The starting design is a 120-residue nanobody that sits across two helices, and the loop joining them, of the cell division protein ZapA from Bacteroidota. All structures and outcomes here are computed predictions, not measurements.

Target: MPEVSLKITIAGRTYPITVQTNERETVLQAASVLSEEIIRFEKEYDVRDKQDLLAMAALKIATLLVELKDKHNNTEPTLFNQLEDLHHLINRELPI

Starting design: QVQLVESGGGLVQAGGSLRLSCAASGSLARSGSVGWYRQAPGKQREVVATSFLGRSTNYADSVKGRFTISRDNDKNTVDLQMNNLKPEDTADYYCRAVTLLLLGSPDTYWGQGTQVTVSS

Numbering is sequential along each chain, and residues are the binder's unless marked as the target's. All three binding loops (CDR1, CDR2 and CDR3) gather around target Tyr45. Tyr37 and Arg96 hold target Asp46, while Leu102 and Leu103 lie along the second of those helices.

## Trial 1

Val98 and Leu100 both rest against target Tyr45. How is the favourability of binding affected by changing valine 98 to isoleucine and leucine 100 to arginine?

Prediction: It goes down.

Ile98 keeps its contact, while Arg100 trades packing for a backbone hydrogen bond. Thr99 and Leu101 lose their hydrogen bonds to target Tyr45, which may explain the decline.

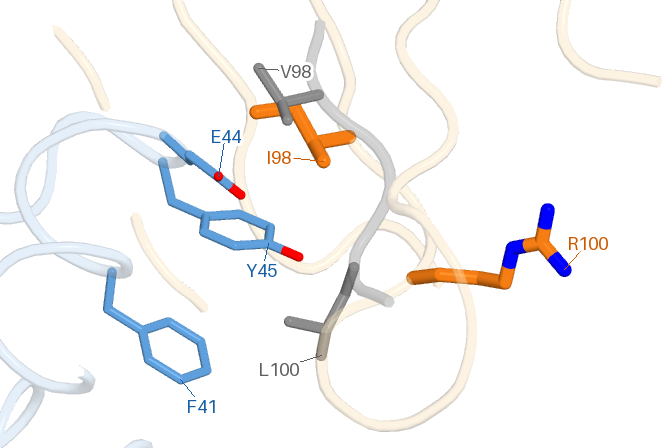
Valine 98 to isoleucine and leucine 100 to arginine (old side chains gray, new orange), with target Phe41, Glu44 and Tyr45 (blue). Dashes in these pictures mark polar contacts in a single prediction; the description keeps to bonds found in a majority of the models.

## Trial 2

Ala29 and Arg30 make no steady target contact. Does changing alanine 29 to serine and arginine 30 to asparagine leave binding unchanged?

Prediction: Yes, essentially unchanged.

Neither replacement engages the target, which is probably why.

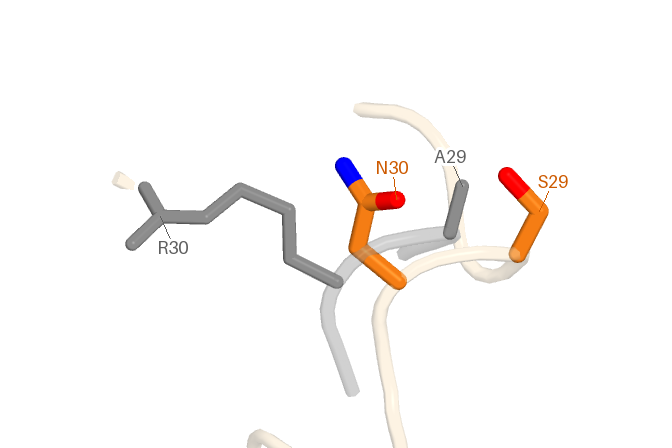
Alanine 29 to serine and arginine 30 to asparagine.

## Trial 3

Thr50 hydrogen-bonds to the backbone of target Asp46, and Leu101's backbone to target Tyr45. What do threonine 50 to valine and leucine 101 to glutamine do to recognition?

Prediction: Recognition improves, making this the current lead.

Val50 and the binder's Val47 now press against target Asp46, Asp61 gains a salt bridge to target Arg48, and Gln101 keeps the backbone bond. A closer fit around the target's loop seems likely, though neither edit can be credited alone.

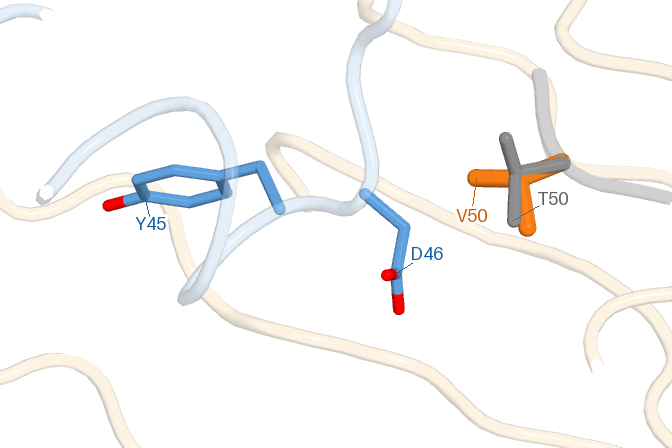
Threonine 50 to valine, with target Tyr45 and Asp46.

## Trial 4

Leu53 touches target Met56, and Leu102 touches target Leu59 and Lys60. What's the verdict on leucine 53 to methionine with leucine 102 to tryptophan?

Prediction: Unfavourable, with weaker binding.

Trp102 adds contacts with target Phe41 and Met56, but Met53 disengages and Gln101 loses its bond to target Tyr45. The losses apparently outweigh the extra packing.

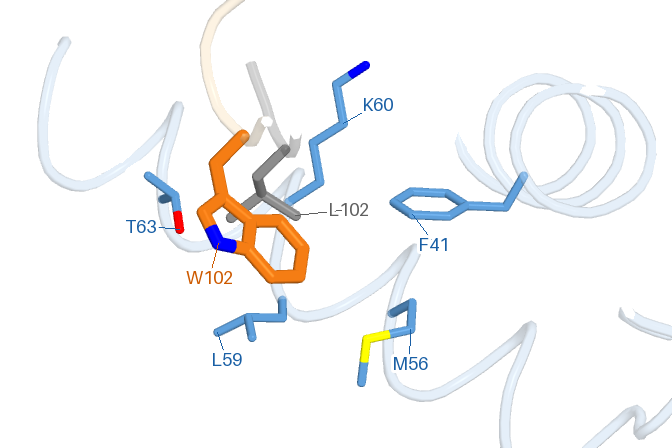
Leucine 102 to tryptophan, with target Phe41, Met56, Leu59 and Lys60.

## Trial 5

Ser31 has no lasting contact with the target. How does serine 31 to phenylalanine compare with the current lead?

Prediction: It probably matches it.

The ring finds no partner either, so its hydrophobic surface presumably goes unused.

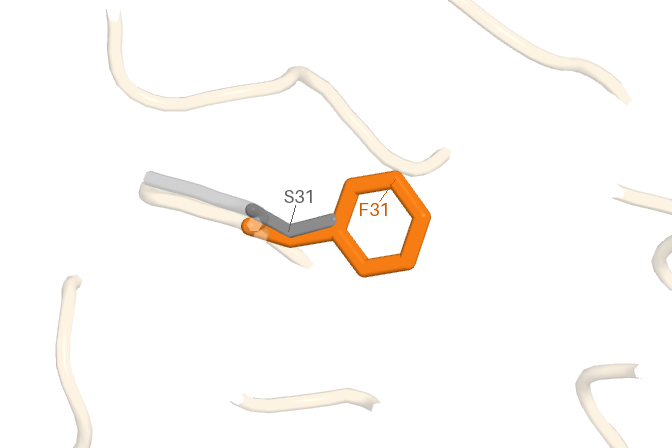
Serine 31 to phenylalanine.

## Trial 6

Tyr59 grazes target Arg48, and Arg96 forms a salt bridge with target Asp46. How do tyrosine 59 to leucine and arginine 96 to glycine affect the favourability of binding?

Prediction: It is essentially unaffected.

The salt bridge disappears, while Leu59's backbone hydrogen-bonds to target Arg48. The two may cancel, or the bridge may contribute little.

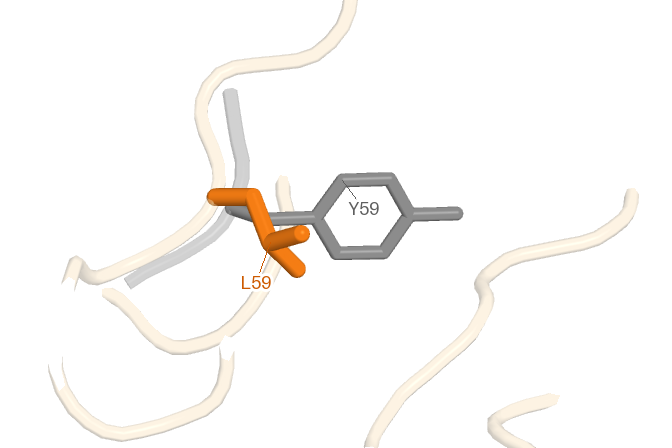
Tyrosine 59 to leucine.

## Trial 7

Ser33 touches target Tyr45 and hydrogen-bonds to its backbone, while Leu102 meets target Leu59 and Lys60. Do serine 33 to alanine and leucine 102 to isoleucine leave binding unchanged?

Prediction: Yes, about the same.

Both replacements keep their packing, although the hydrogen bond goes, as does Val50's contact with target Asp46. Similar size may be enough here.

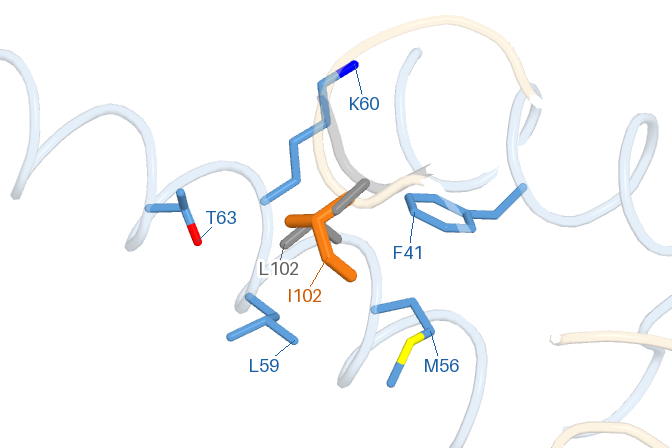
Leucine 102 to isoleucine, with target Leu59 and Lys60.

## Trial 8

Val98 leans on target Tyr45, to which Gln101's backbone hydrogen-bonds. What happens to recognition with valine 98 to tryptophan and glutamine 101 to valine?

Prediction: Recognition suffers.

Both contacts survive, and others form with target Met56 and Arg40, but Ser33 loses target Tyr45 and Val50 loses target Asp46. The bulky tryptophan may shift the binder in its seat.

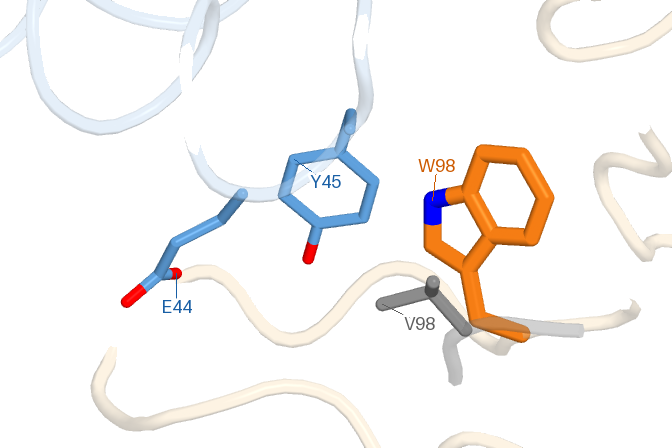
Valine 98 to tryptophan, with target Glu44 and Tyr45.

## Trial 9

Phe52 nestles among target Tyr45, Val47, Asp52 and Met56. What's the verdict on phenylalanine 52 to methionine?

Prediction: Unfavourable, as binding weakens.

Met52 retains only target Val47 and Met56. Ser56's contact with target Asp49 and Asp61's salt bridge also go. A flexible chain probably cannot fill this space as a flat ring does.

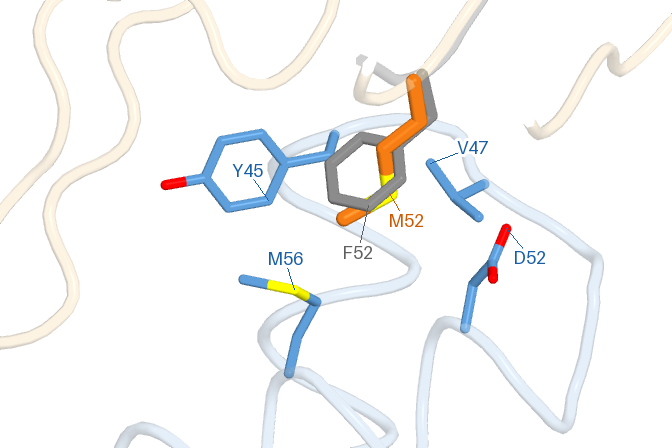
Phenylalanine 52 to methionine, with target Tyr45, Val47, Asp52 and Met56.

## Trial 10

Gly104 has no steady partner on the target. How does glycine 104 to serine fare against the current lead?

Prediction: It probably performs alike.

Ser104 only brushes target Arg40, apparently too lightly to matter.

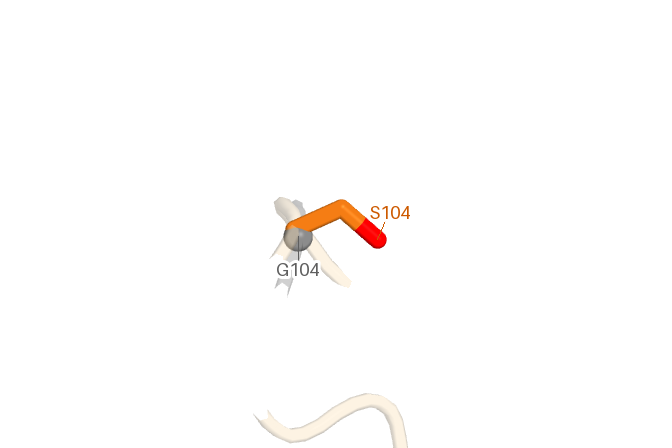
Glycine 104 to serine.

## Trial 11

Arg55 just reaches target Asp52. How is the favourability of binding affected by arginine 55 to glutamine?

Prediction: It hardly moves.

Gln55 makes similarly faint contact, suggesting that the opposite charges were contributing little.

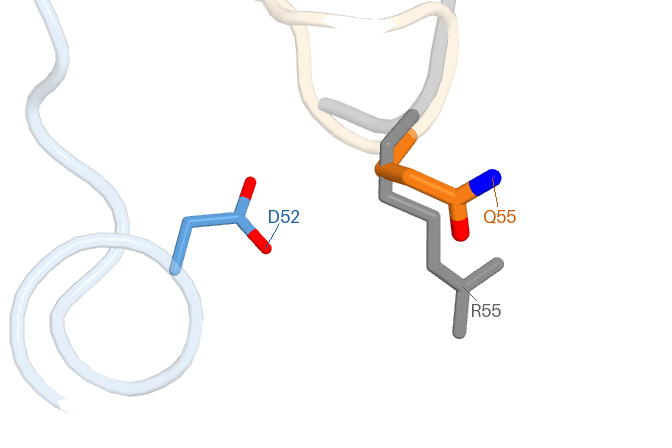
Arginine 55 to glutamine, with target Asp52.

## Trial 12

Leu100 lies against target Tyr45. Does leucine 100 to phenylalanine leave binding unchanged?

Prediction: No, binding goes up, and the edit joins the current lead.

Phe100 touches both target Tyr45 and Met56. Aromatic rings pack well against tyrosine and methionine, so bridging the two likely explains the gain.

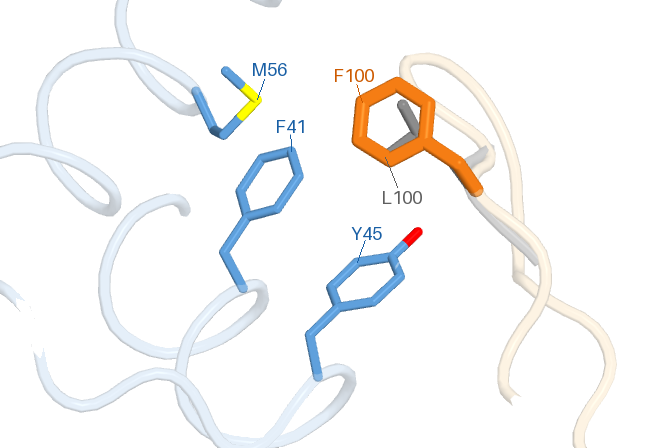
Leucine 100 to phenylalanine, with target Phe41, Tyr45 and Met56.

## Trial 13

Ser33 hydrogen-bonds to target Tyr45's backbone, and Val50 touches target Asp46. How does recognition respond to serine 33 to phenylalanine and valine 50 to arginine?

Prediction: It suffers.

Phe33 touches both target residues but loses the hydrogen bond. Arg50 forms a salt bridge with target Asp46, yet approaches the like charge of target Arg48. Tyr37, Val47 and Ser56 of the binder lose packing, so crowding and repulsion are both plausible causes.

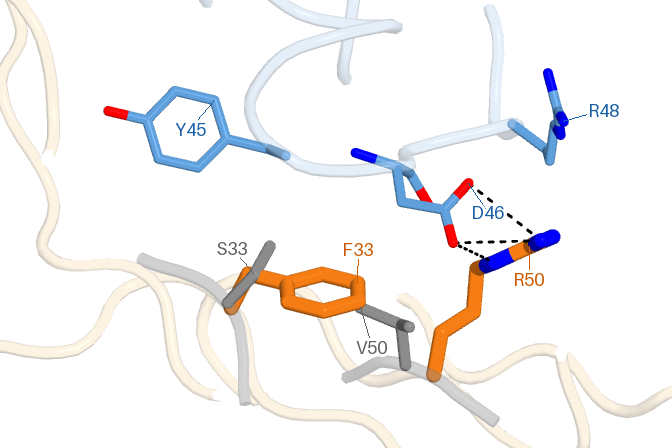
Serine 33 to phenylalanine and valine 50 to arginine, with target Tyr45, Asp46 and Arg48.

## Trial 14

Asn58 hydrogen-bonds to target Asp46's backbone and touches target Arg48. What's the verdict on asparagine 58 to isoleucine?

Prediction: Unfavourable, meaning weaker binding.

Ile58 touches both, but its side chain cannot hydrogen-bond. Tyr59 and Asp61 also lose their links to target Arg48, suggesting that asparagine supports a polar network.

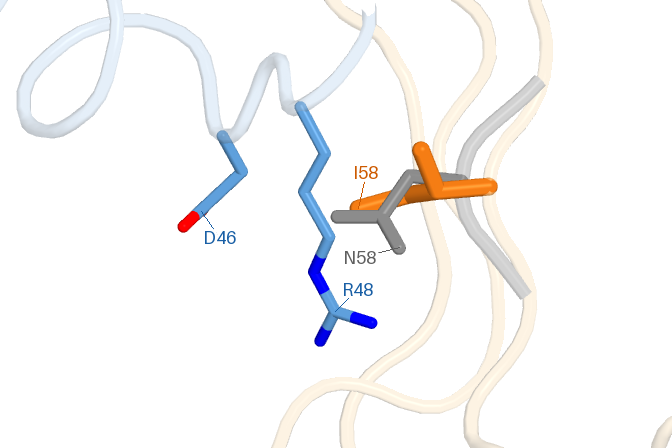
Asparagine 58 to isoleucine, with target Asp46 and Arg48.

## Trial 15

Ser33 and Phe100 both contact target Tyr45, and Phe100 also reaches target Met56. How does serine 33 to arginine with phenylalanine 100 to tyrosine compare with the current lead?

Prediction: It probably falls far short.

No reliable bound arrangement emerges, so contacts cannot explain the drop. Arginine may be too large for position 33, but the tyrosine's hydroxyl could also contribute.

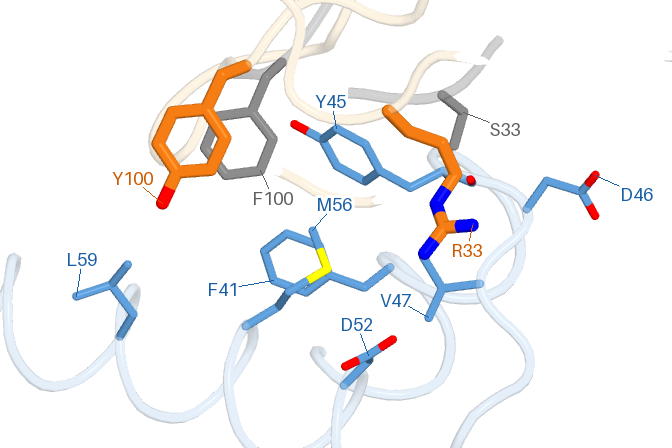
Serine 33 to arginine and phenylalanine 100 to tyrosine, with target Tyr45, Asp46 and Met56.

## Trial 16

In the current lead, Gly104 skims target Arg40. How does glycine 104 to serine affect the favourability of binding in this setting?

Prediction: It is practically unaffected.

Ser104's contact is just as marginal, which probably explains the tolerance.

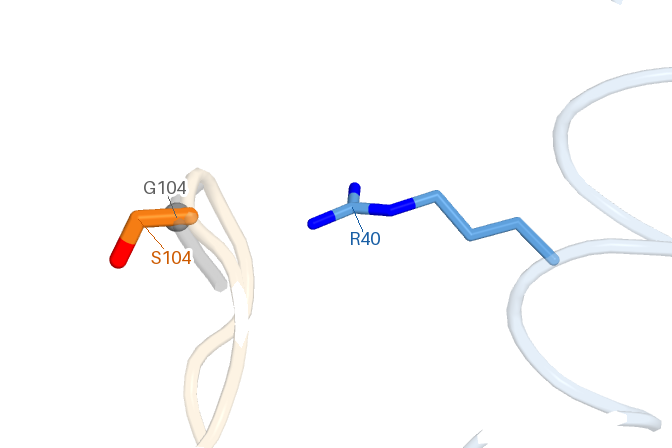
Glycine 104 to serine, with target Arg40.

## Trial 17

Leu102 rests on target Leu59 and Lys60. Does leucine 102 to arginine leave binding unchanged?

Prediction: No, binding goes down.

Arg102 keeps target Leu59 and hydrogen-bonds to target Thr63, but loses target Lys60. A positive charge probably suits this greasy patch beside a lysine poorly.

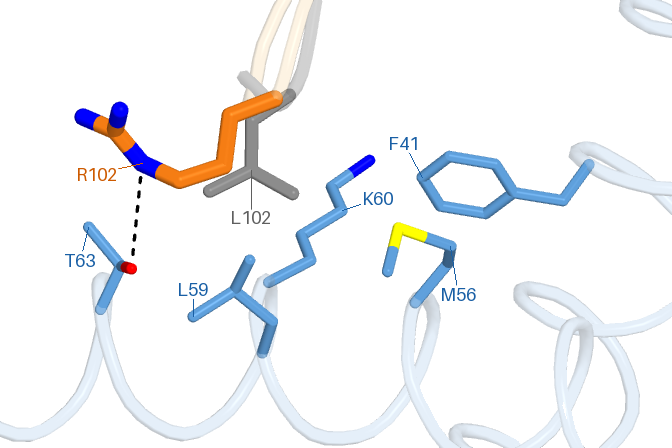
Leucine 102 to arginine, with target Leu59, Lys60 and Thr63.

## Trial 18

Thr99's backbone hydrogen-bonds to target Tyr45. What does threonine 99 to phenylalanine do to recognition?

Prediction: Recognition looks essentially the same.

Phe99 merely grazes target Tyr45. The contacts do not explain why losing the bond costs so little.

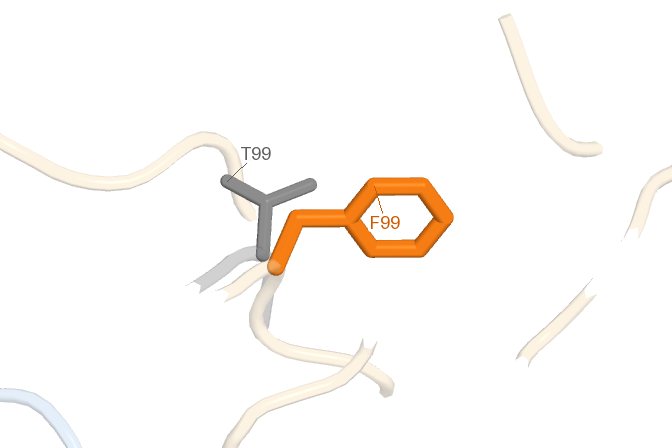
Threonine 99 to phenylalanine.

## Trial 19

Arg96 pairs with target Asp46, and Gly104 brushes target Arg40. How does arginine 96 to lysine with glycine 104 to aspartate compare with the current lead?

Prediction: It probably draws level.

Lys96 preserves the salt bridge and Asp104 stays peripheral, so the interface seems little altered.

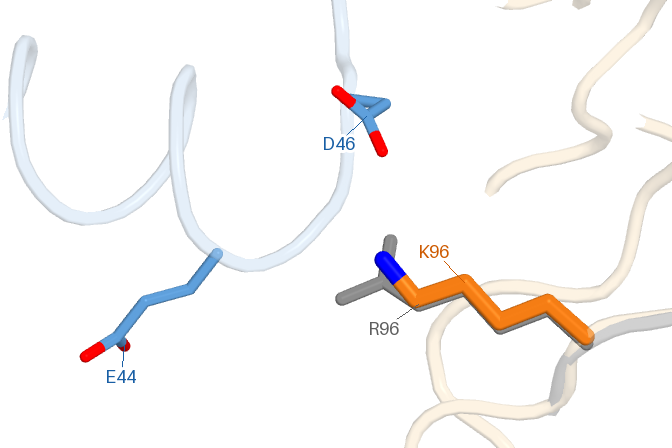
Arginine 96 to lysine, with target Glu44 and Asp46.

## The final design

The best design carries threonine 50 to valine, leucine 100 to phenylalanine and leucine 101 to glutamine. It is predicted to be far better than the start, with moderate confidence in its modelled interface.

Final design: QVQLVESGGGLVQAGGSLRLSCAASGSLARSGSVGWYRQAPGKQREVVAVSFLGRSTNYADSVKGRFTISRDNDKNTVDLQMNNLKPEDTADYYCRAVTFQLLGSPDTYWGQGTQVTVSS

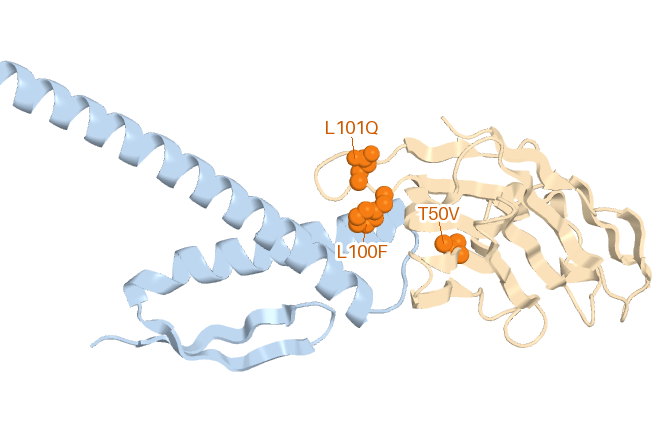
The final complex, with the target pale blue, the binder pale orange and the changed side chains as orange spheres.

## What this target wants

The predictions favour enclosing target Tyr45, with phenylalanines at binder positions 52 and 100 linking it to target Met56. Beside them, they favour a small residue at 33 and valine at 98, though that evidence comes from paired edits.

Around target Asp46 and Arg48, they favour compact Val50, hydrogen-bonding Asn58 and an intact Asp61 salt bridge. Against target Leu59 and Lys60, position 102 fares best with a medium hydrophobic side chain such as leucine or isoleucine. Positions 29 to 31, 55, 99 and 104 tolerate the edits tried without benefiting.

The predictions disfavour removing the ring at 52, losing the hydrogen bond at 58 and placing arginine at 102. Designs with tryptophan at 98 or 102, or arginine at 33, 50 or 100, also fare worse. A new contact seems worth having only if the fit around target Tyr45 and Asp46 survives.